Minibinder substitutions against GreA

Target, bacterial transcription elongation factor GreA: MEKILLTRAGYEKLIRELEFLSQVERPQVVRDILEAAQEGRVEKNPDFQSALVQRRQLERRIRQLQQTLANAEVLVGSNLSADKVRFNARVRVVNLNTGQEREYKMVGPLEADAAAGHLSLASPLGKALLGRAVGDRLQVQTPRGMRLYQVLEIHREPV

Starting binder: KKLTAREYLAKSIGNYLAYLYHKRLTRIYRRAGDPSLARINWFVAKRHFLRAVRFYRKYRRAAAR

Structure prediction before any mutation:
């Protein structure tokens, strides 16, 4: 197997892409396939056929990412952080504009529940948090304006 | 679970606008040197386009009744 040399930043971008495609995008594509299949005969259904093509393209990219990451060797030797915000993590953040602290569980779009603190990875804040480490500051564009956050803690839970 | 023709049209238009938005982000991230974010946005854009077409077909069928 050939080793693939990556910078730390490059490695983290590929992890972000893999997690988004597998945890956020794939469930949406699967739902579209299932909904199209309910419309009767699948052989002549262009919506079903198009959804299958989309699923195949998505799975091919996911497989490429998995293979690349399995063969990756990170060139930057310093371990800046072992813990990154990932799917199913609990993340405590502070809004630097207000000082308010909030804890979120990072979930897929179908599992979002604002009352329970379940933050969709597809949301503006969720997308910005994915791949971040403790201490990172991030800017999030919301409908109400730009918000500045800092990651305080990351806790991982089994899937 | 059947929607009115108007509701299907609204869903089609909403998905088409989301497609345009994510397509634009794809180009922006590609030019900024982040092909991973570009690819994420392109997969999202393609899904929205397919949904827009699907809901437009449903609108046409509902409007014909």
């Amino acid at each position: 197997m050939e080793k693939i040399l990556l910078t730390r930043a490059g490695y983290e971008k590929l992890i972000r892409e893999l997690e988004f495609l597998s945890q956020v995008e794939r469930p949406q594509v699967v739902r579209d396939i299932l909904e199209a299949a309910q419309e009767g005969r699948v052989e002549k259904n262009p919506d079903f056929q198009s959804a299958l093509v989309q699923r195949r393209q998505l799975e091919r990219r996911i497989r490429q990412l998995q293979q690349t990451l399995a063969n990756a060797e990170v060139l930057v030797g310093s371990n800046l952080s072992a813990d990154k915000v990932r799917f199913n993590a609990r993340v405590r953040v502070v809004n630097l504009n207000t000082g308010q602290e909030r804890e979120y569980k990072m979930v897929g779009p179908l599992e979002a529940d604002a009352a329970a603190g379940h933050l969709s990875l597809a949301s503006p804040l969720g997308k910005a948090l994915l791949g971040r480490a403790v201490g990172d500051r991030l800017q999030v564009q919301t409908p109400r304006g730009m918000r500045l956050y800092q990651v305080l803690e990351i806790h991982r839970e089994p899937v | 679970k059947k929607l009115t023709a108007r509701e299907y049209l609204a869903k089609s238009i909403g998905n088409y606008l989301a497609y345009l938005y994510h397509k634009r982000l794809t180009r922006i991230y590609r030019r900024a040197g982040d092909p991973s974010l570009a690819r994420i946005n392109w997969f999202v854009a393609k899904r929205h386009f397919l949904r827009a077409v699907r809901f437009y077909r449903k609108y046409r069928r509902a409007a014909a009744r």

All structures and effects on binding described here are computed by a model, not measured.

1. D34G+R57E alters the starting design, which serves as the first baseline. The binder's loop residue Asp34 touches target Lys13 and forms a salt bridge with Arg16, while its Arg57, in helix 2, rests on target Pro46 and pairs with Asp47. The binder bearing both substitutions is predicted to stick far worse than the baseline. The model cannot place it reliably. Either lost salt bridge could be responsible, as could the new negative charge near target Asp47.

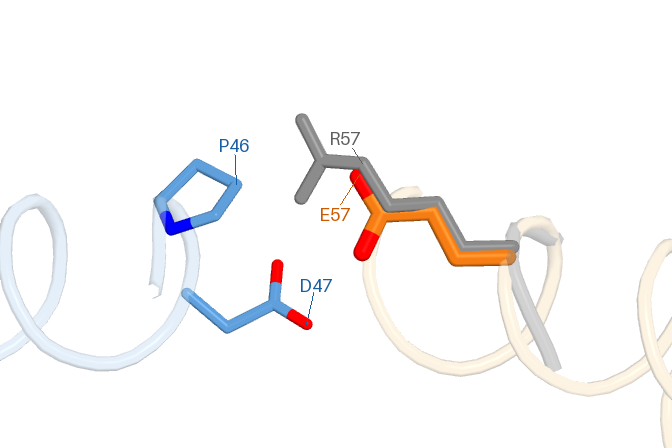
R57E overlaid on the baseline pose near target Pro46 and Asp47, with the old side chain gray, the new one orange and target residues blue. Each close-up shows one of several predicted models, with close polar atoms joined by dashes; the description keeps to bonds found in a majority of the models.

2. F43Y adds a hydroxyl to binder Phe43, which sits in helix 2 against target Leu21, Gln57, Leu58 and Arg61 and makes a backbone hydrogen bond to Gln54. Compared with the baseline, its predicted binding is judged far worse. No dependable bound arrangement emerges. The partly hydrophobic site probably has little room for a polar group at the ring's tip.

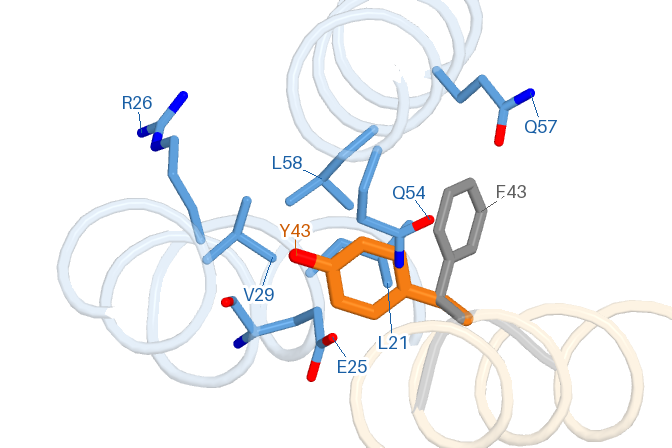
F43Y overlaid on the baseline pose, with target residues including Leu21, Gln54 and Leu58.

3. F43W+R51K enlarges the same ring and replaces binder Arg51, a helix 2 residue that pairs with target Asp32 close to the like-charged Arg31. Per the model, binding moves sharply downward from the baseline. The new contacts are uncertain. Tryptophan may crowd the target's leucines, or lysine may pair less well with its Asp32, but the two effects cannot be separated.

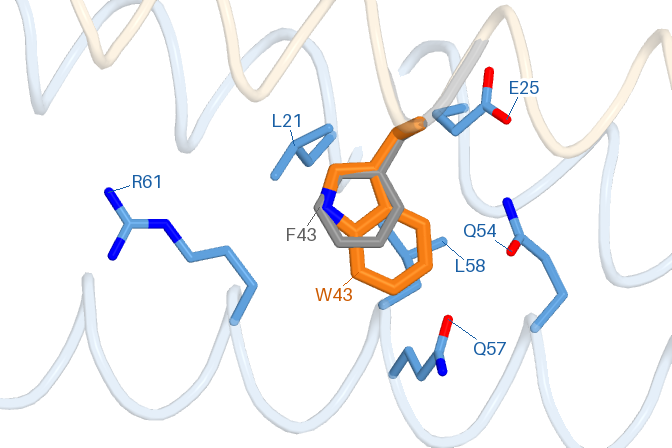
F43W overlaid on the baseline pose, with target residues including Leu21, Leu58 and Arg61.

4. K46R+F55H changes two helix 2 residues. Binder Lys46 lies against target Gln54 and hydrogen-bonds to Gln57, whereas binder Phe55 has no lasting target contact. This variant is predicted to outperform the baseline and takes its place. Arg46 keeps the old contacts and adds a hydrogen bond to target Gln54, as its branched guanidinium group can serve both amides. His55 still makes no steady contact. The added bond may help, but so may an indirect effect of the more polar histidine.

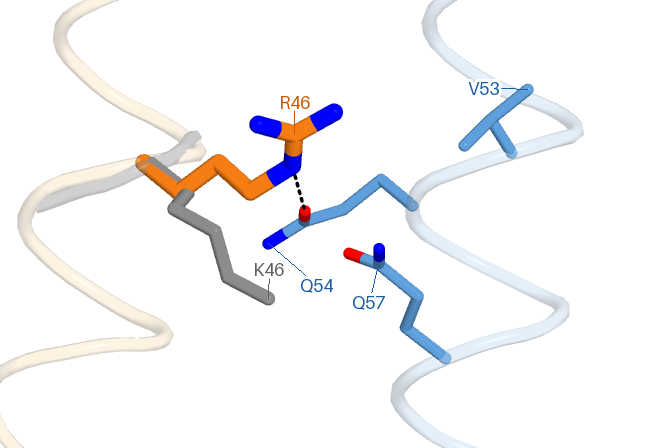
K46R, with the old binder overlaid on the new pose, near target Val53, Gln54 and Gln57.

5. V44L lengthens binder Val44, which rests on target Phe20 from helix 2. The binder bearing it is expected to hold the target far less well than the baseline. Its position on the target is unresolved. Since leucine is also hydrophobic, the likely difficulty is its size or shape beside the aromatic ring.

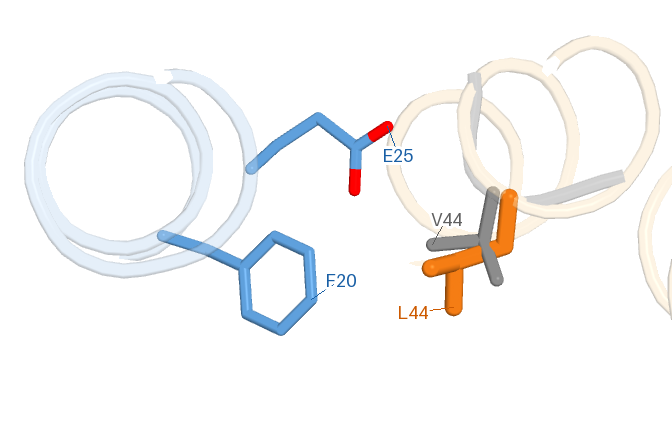
V44L overlaid on the baseline pose near target Phe20 and Glu25.

6. R47K replaces binder Arg47 in helix 2, which lies along target Glu25 and Gln28 and forms a salt bridge with the glutamate. Against the baseline, modelled binding is rated far worse. There is no trustworthy complex to inspect. The charge is unchanged, which suggests that this site needs arginine's reach or its broad hydrogen-bonding head.

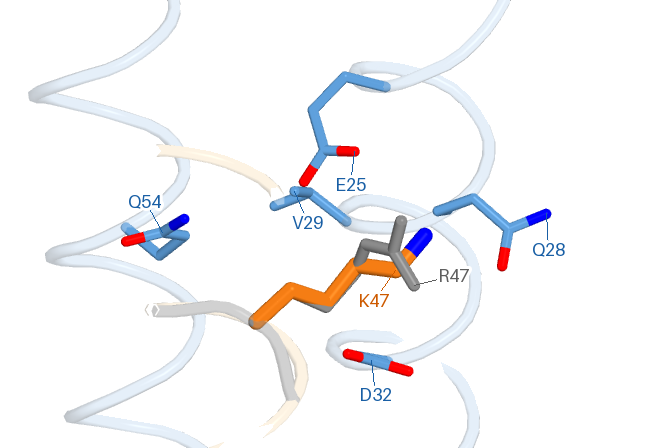
R47K overlaid on the baseline pose, with target residues including Glu25, Gln28 and Asp32.

7. D34W puts a large aromatic group in the binder's loop, where Asp34 meets target Lys13 and Arg16. Computed binding falls far below the baseline. The model settles on no clear placement. A small acid plausibly suits these basic neighbours better than a bulky neutral ring, and it may also help shape the loop.

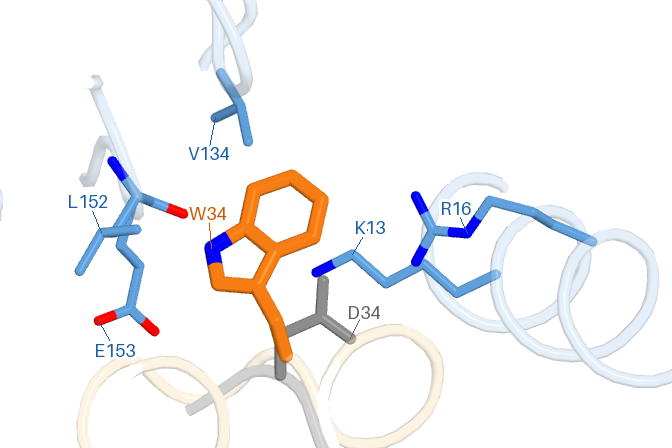
D34W overlaid on the baseline pose, with target residues including Lys13, Arg16 and Leu152.

8. Y21E+K58N changes binder Tyr21, a helix 1 residue without persistent target contact, and binder Lys58, which pairs with target Glu39 from helix 2. In the prediction, this variant underperforms the baseline by a wide margin. Its contacts cannot be assigned. Asparagine cannot keep the salt bridge, but glutamate at position 21 might equally disturb the binder's own fold.

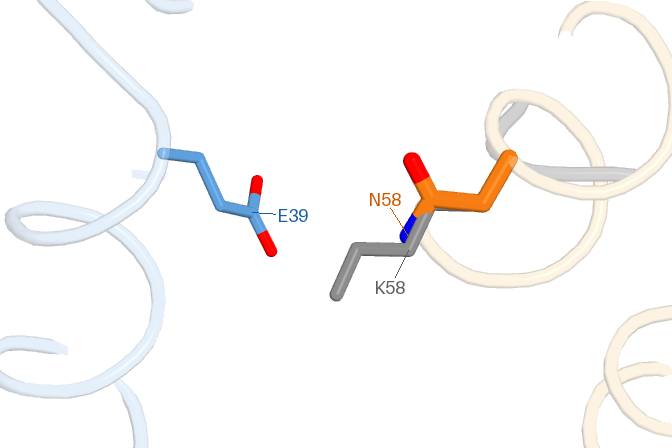
K58N overlaid on the baseline pose near target Glu39.

9. V44T swaps a methyl for a hydroxyl where binder Val44 touches target Phe20. The resulting binder is predicted to stick far worse than the baseline. No reliable binding geometry is found. Threonine is close to valine in shape, so together with variant 5 this suggests that the position must be both compact and nonpolar.

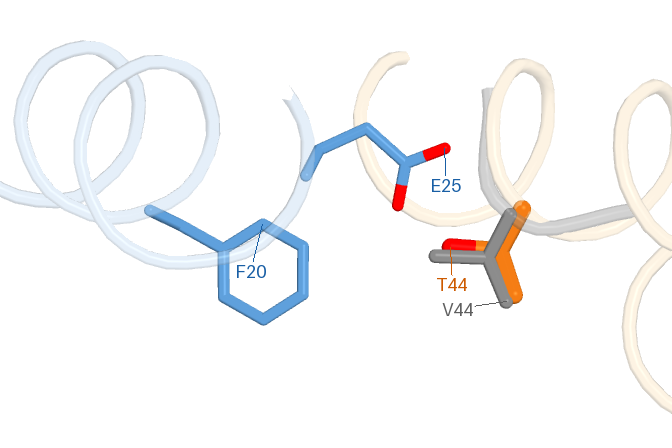
V44T overlaid on the baseline pose near target Phe20 and Glu25.

10. D34H+R39Y replaces the binder's loop aspartate, beside target Lys13 and Arg16, and its helix 2 residue Arg39. That arginine forms a salt bridge with target Glu17 and lies against target Arg61 despite their shared charge. Set against the baseline, predicted binding is judged far worse. The bound structure is uncertain. Both substitutions remove a charge that complements the target, and either could explain the loss.

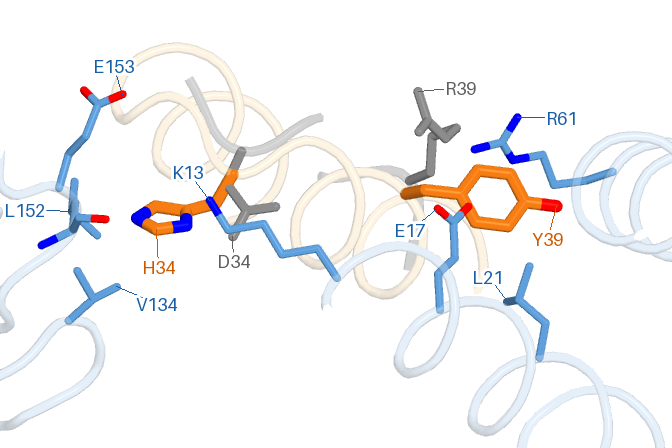
D34H+R39Y overlaid on the baseline pose, with target residues including Lys13, Glu17 and Arg61.

11. R39K keeps a positive charge where binder Arg39 contacts target Glu17 and Arg61. According to the model, binding drops steeply relative to the baseline. The variant cannot be positioned with confidence. The shorter lysine may be unable to reproduce arginine's pairing with the glutamate.

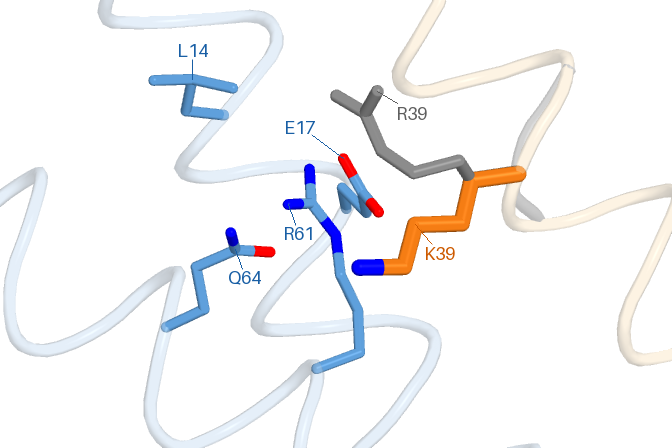
R39K overlaid on the baseline pose near target Leu14, Glu17, Arg61 and Gln64.

12. D34Y exchanges binder Asp34, next to target Lys13 and Arg16, for tyrosine. The binder carrying it is modelled as greatly underperforming the baseline. Its interface is left undefined. As with tryptophan, lost charge, added bulk or a changed loop shape could be the cause.

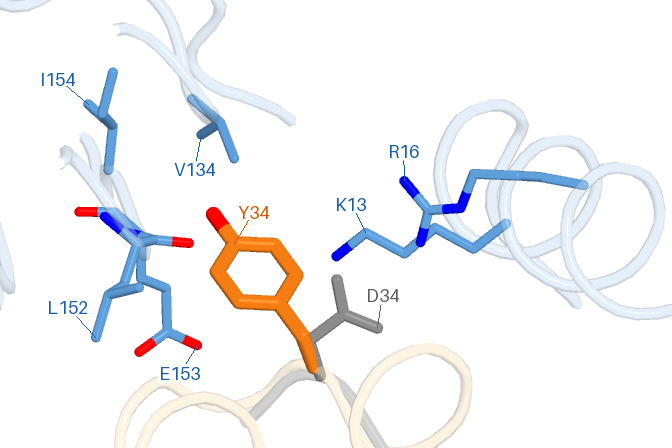
D34Y overlaid on the baseline pose, with target residues including Lys13, Arg16 and Glu153.

13. L17R introduces a charge in helix 1, where binder Leu17 makes no sustained contact with the target. This binder is predicted to stick better than the baseline, and the substitution is carried forward with K46R+F55H. Arg17 has no sustained contact either, so the contacts do not explain the gain.

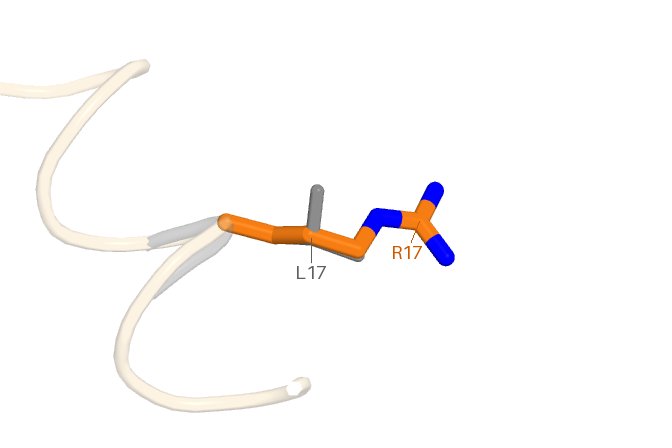
L17R, with the old binder overlaid on the new pose and no target residue near enough to draw.

14. K58I puts a hydrophobic side chain in place of binder Lys58, the salt-bridge partner of target Glu39. Its computed binding is judged better than the baseline's, and it becomes the new baseline. Ile58 now rests against Glu39. Elsewhere, binder Arg54 gains contact with target Ala36, while binder Leu37 loses contact with target Arg16. Closer packing at this end of the helix may outweigh a salt bridge at the edge of the interface, where water tends to weaken such pairs.

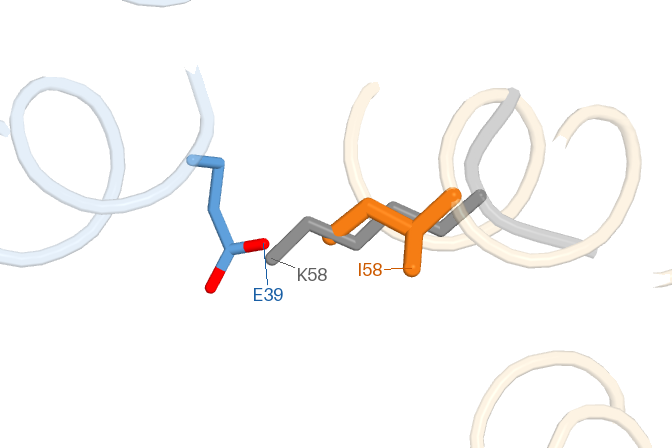
K58I beside target Glu39.

15. V44K places a long, charged side chain where binder Val44 meets target Phe20. Per the model, binding moves far below the baseline. Lys44 still touches Phe20, but the binder shifts on the target. Like leucine and threonine before it, lysine points to a snug site that favors a small hydrophobic residue.

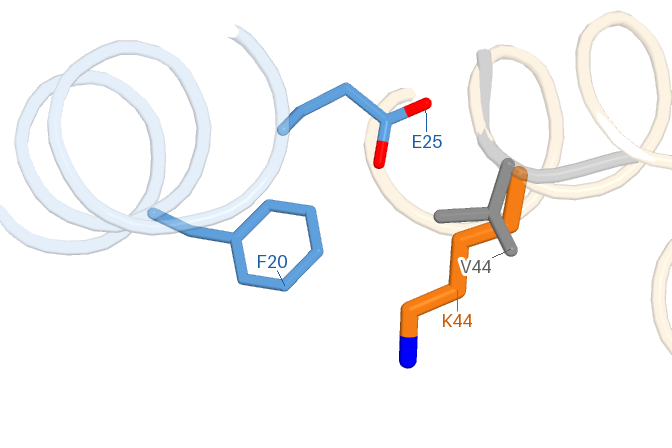
V44K beside target Phe20 and Glu25.

16. R39K recurs on the baseline that now includes L17R and K58I, where binder Arg39 still pairs with target Glu17 and touches Arg61. The variant is predicted to underperform the baseline and is dropped. The loss is milder than in variant 11, and this time the contacts are resolved: Lys39 touches both target residues but forms no salt bridge. This supports the inference that arginine's geometry matters as well as its charge.

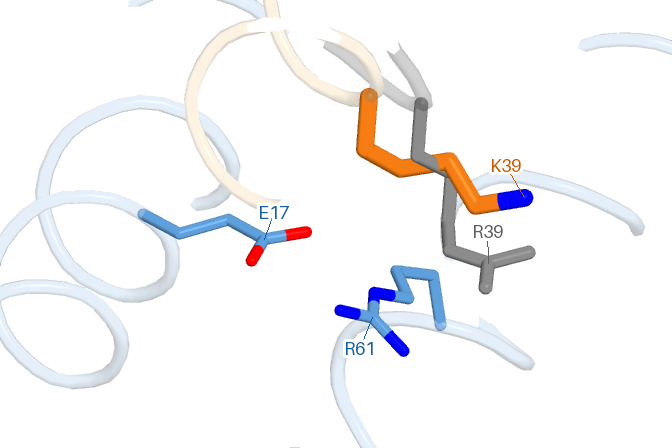
R39K beside target Glu17 and Arg61.

17. R46K restores the original lysine at binder Arg46, which hydrogen-bonds to target Gln54 and Gln57. This binder is expected to stick about as well as the baseline, which is retained. Lys46 keeps the bond to Gln57 and still touches Gln54, but no longer hydrogen-bonds to it. That bond therefore seems to add little here. F55H may have contributed to the gain in variant 4, though it is never tested alone and the background has since changed.

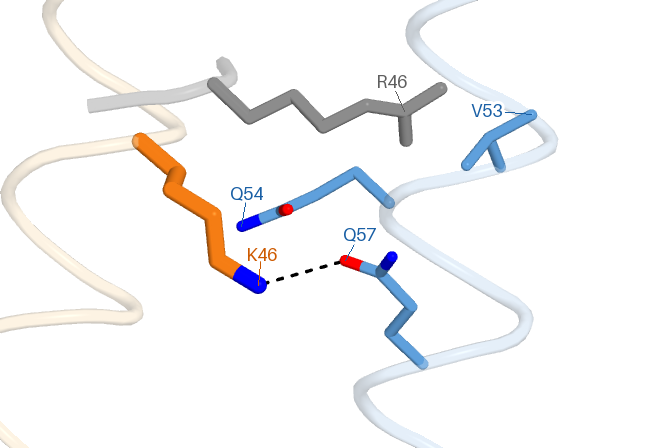
R46K beside target Val53, Gln54 and Gln57.

The best design carries L17R+K46R+F55H+K58I. It is predicted to bind far better than the starting binder, and its interface is modelled with confidence.

Final binder: KKLTAREYLAKSIGNYRAYLYHKRLTRIYRRAGDPSLARINWFVARRHFLRAVRHYRIYRRAAAR

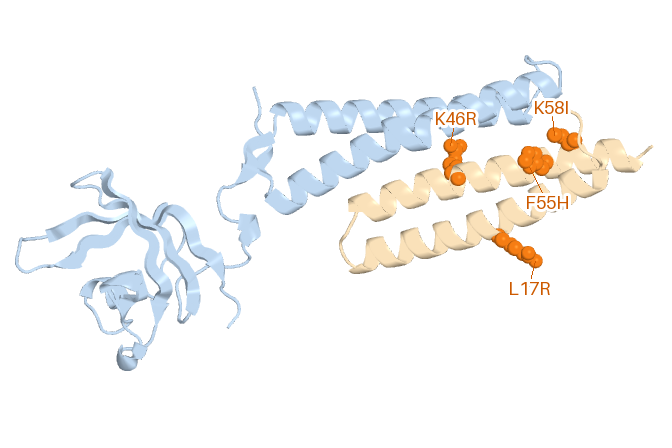
The final complex, with the target pale blue, the binder pale orange and the side chains that differ from the start as orange spheres.

For this target, the predictions favor a binder helix with a closely fitted hydrophobic patch and a series of arginines facing acidic residues. Binder Ile40 and Val44 cover target Phe20, and binder Phe43 sits against target Leu21 and Leu58. Position 44 does best small and nonpolar, and position 43 prefers phenylalanine to tyrosine. Binder Arg39 and Arg47 pair with target Glu17 and Glu25, respectively, and lysine is a poor replacement at both. Binder Arg51, Arg54 and Arg57 extend the pairing to target Asp32, Glu35 and Asp47, although none is tested alone.

The predictions allow more freedom at binder position 46, where arginine or lysine serves the target's glutamines, and they favor isoleucine over lysine at 58. Arginine at 17 also helps, for reasons the contacts do not reveal. Aspartate remains the preferred residue at loop position 34, even though in the final model it only touches target Lys13 and has no salt bridge to Arg16. The changes to avoid are bulky aromatics at that loop position, added size or polarity in the hydrophobic patch, and lysine in place of Arg39 or Arg47.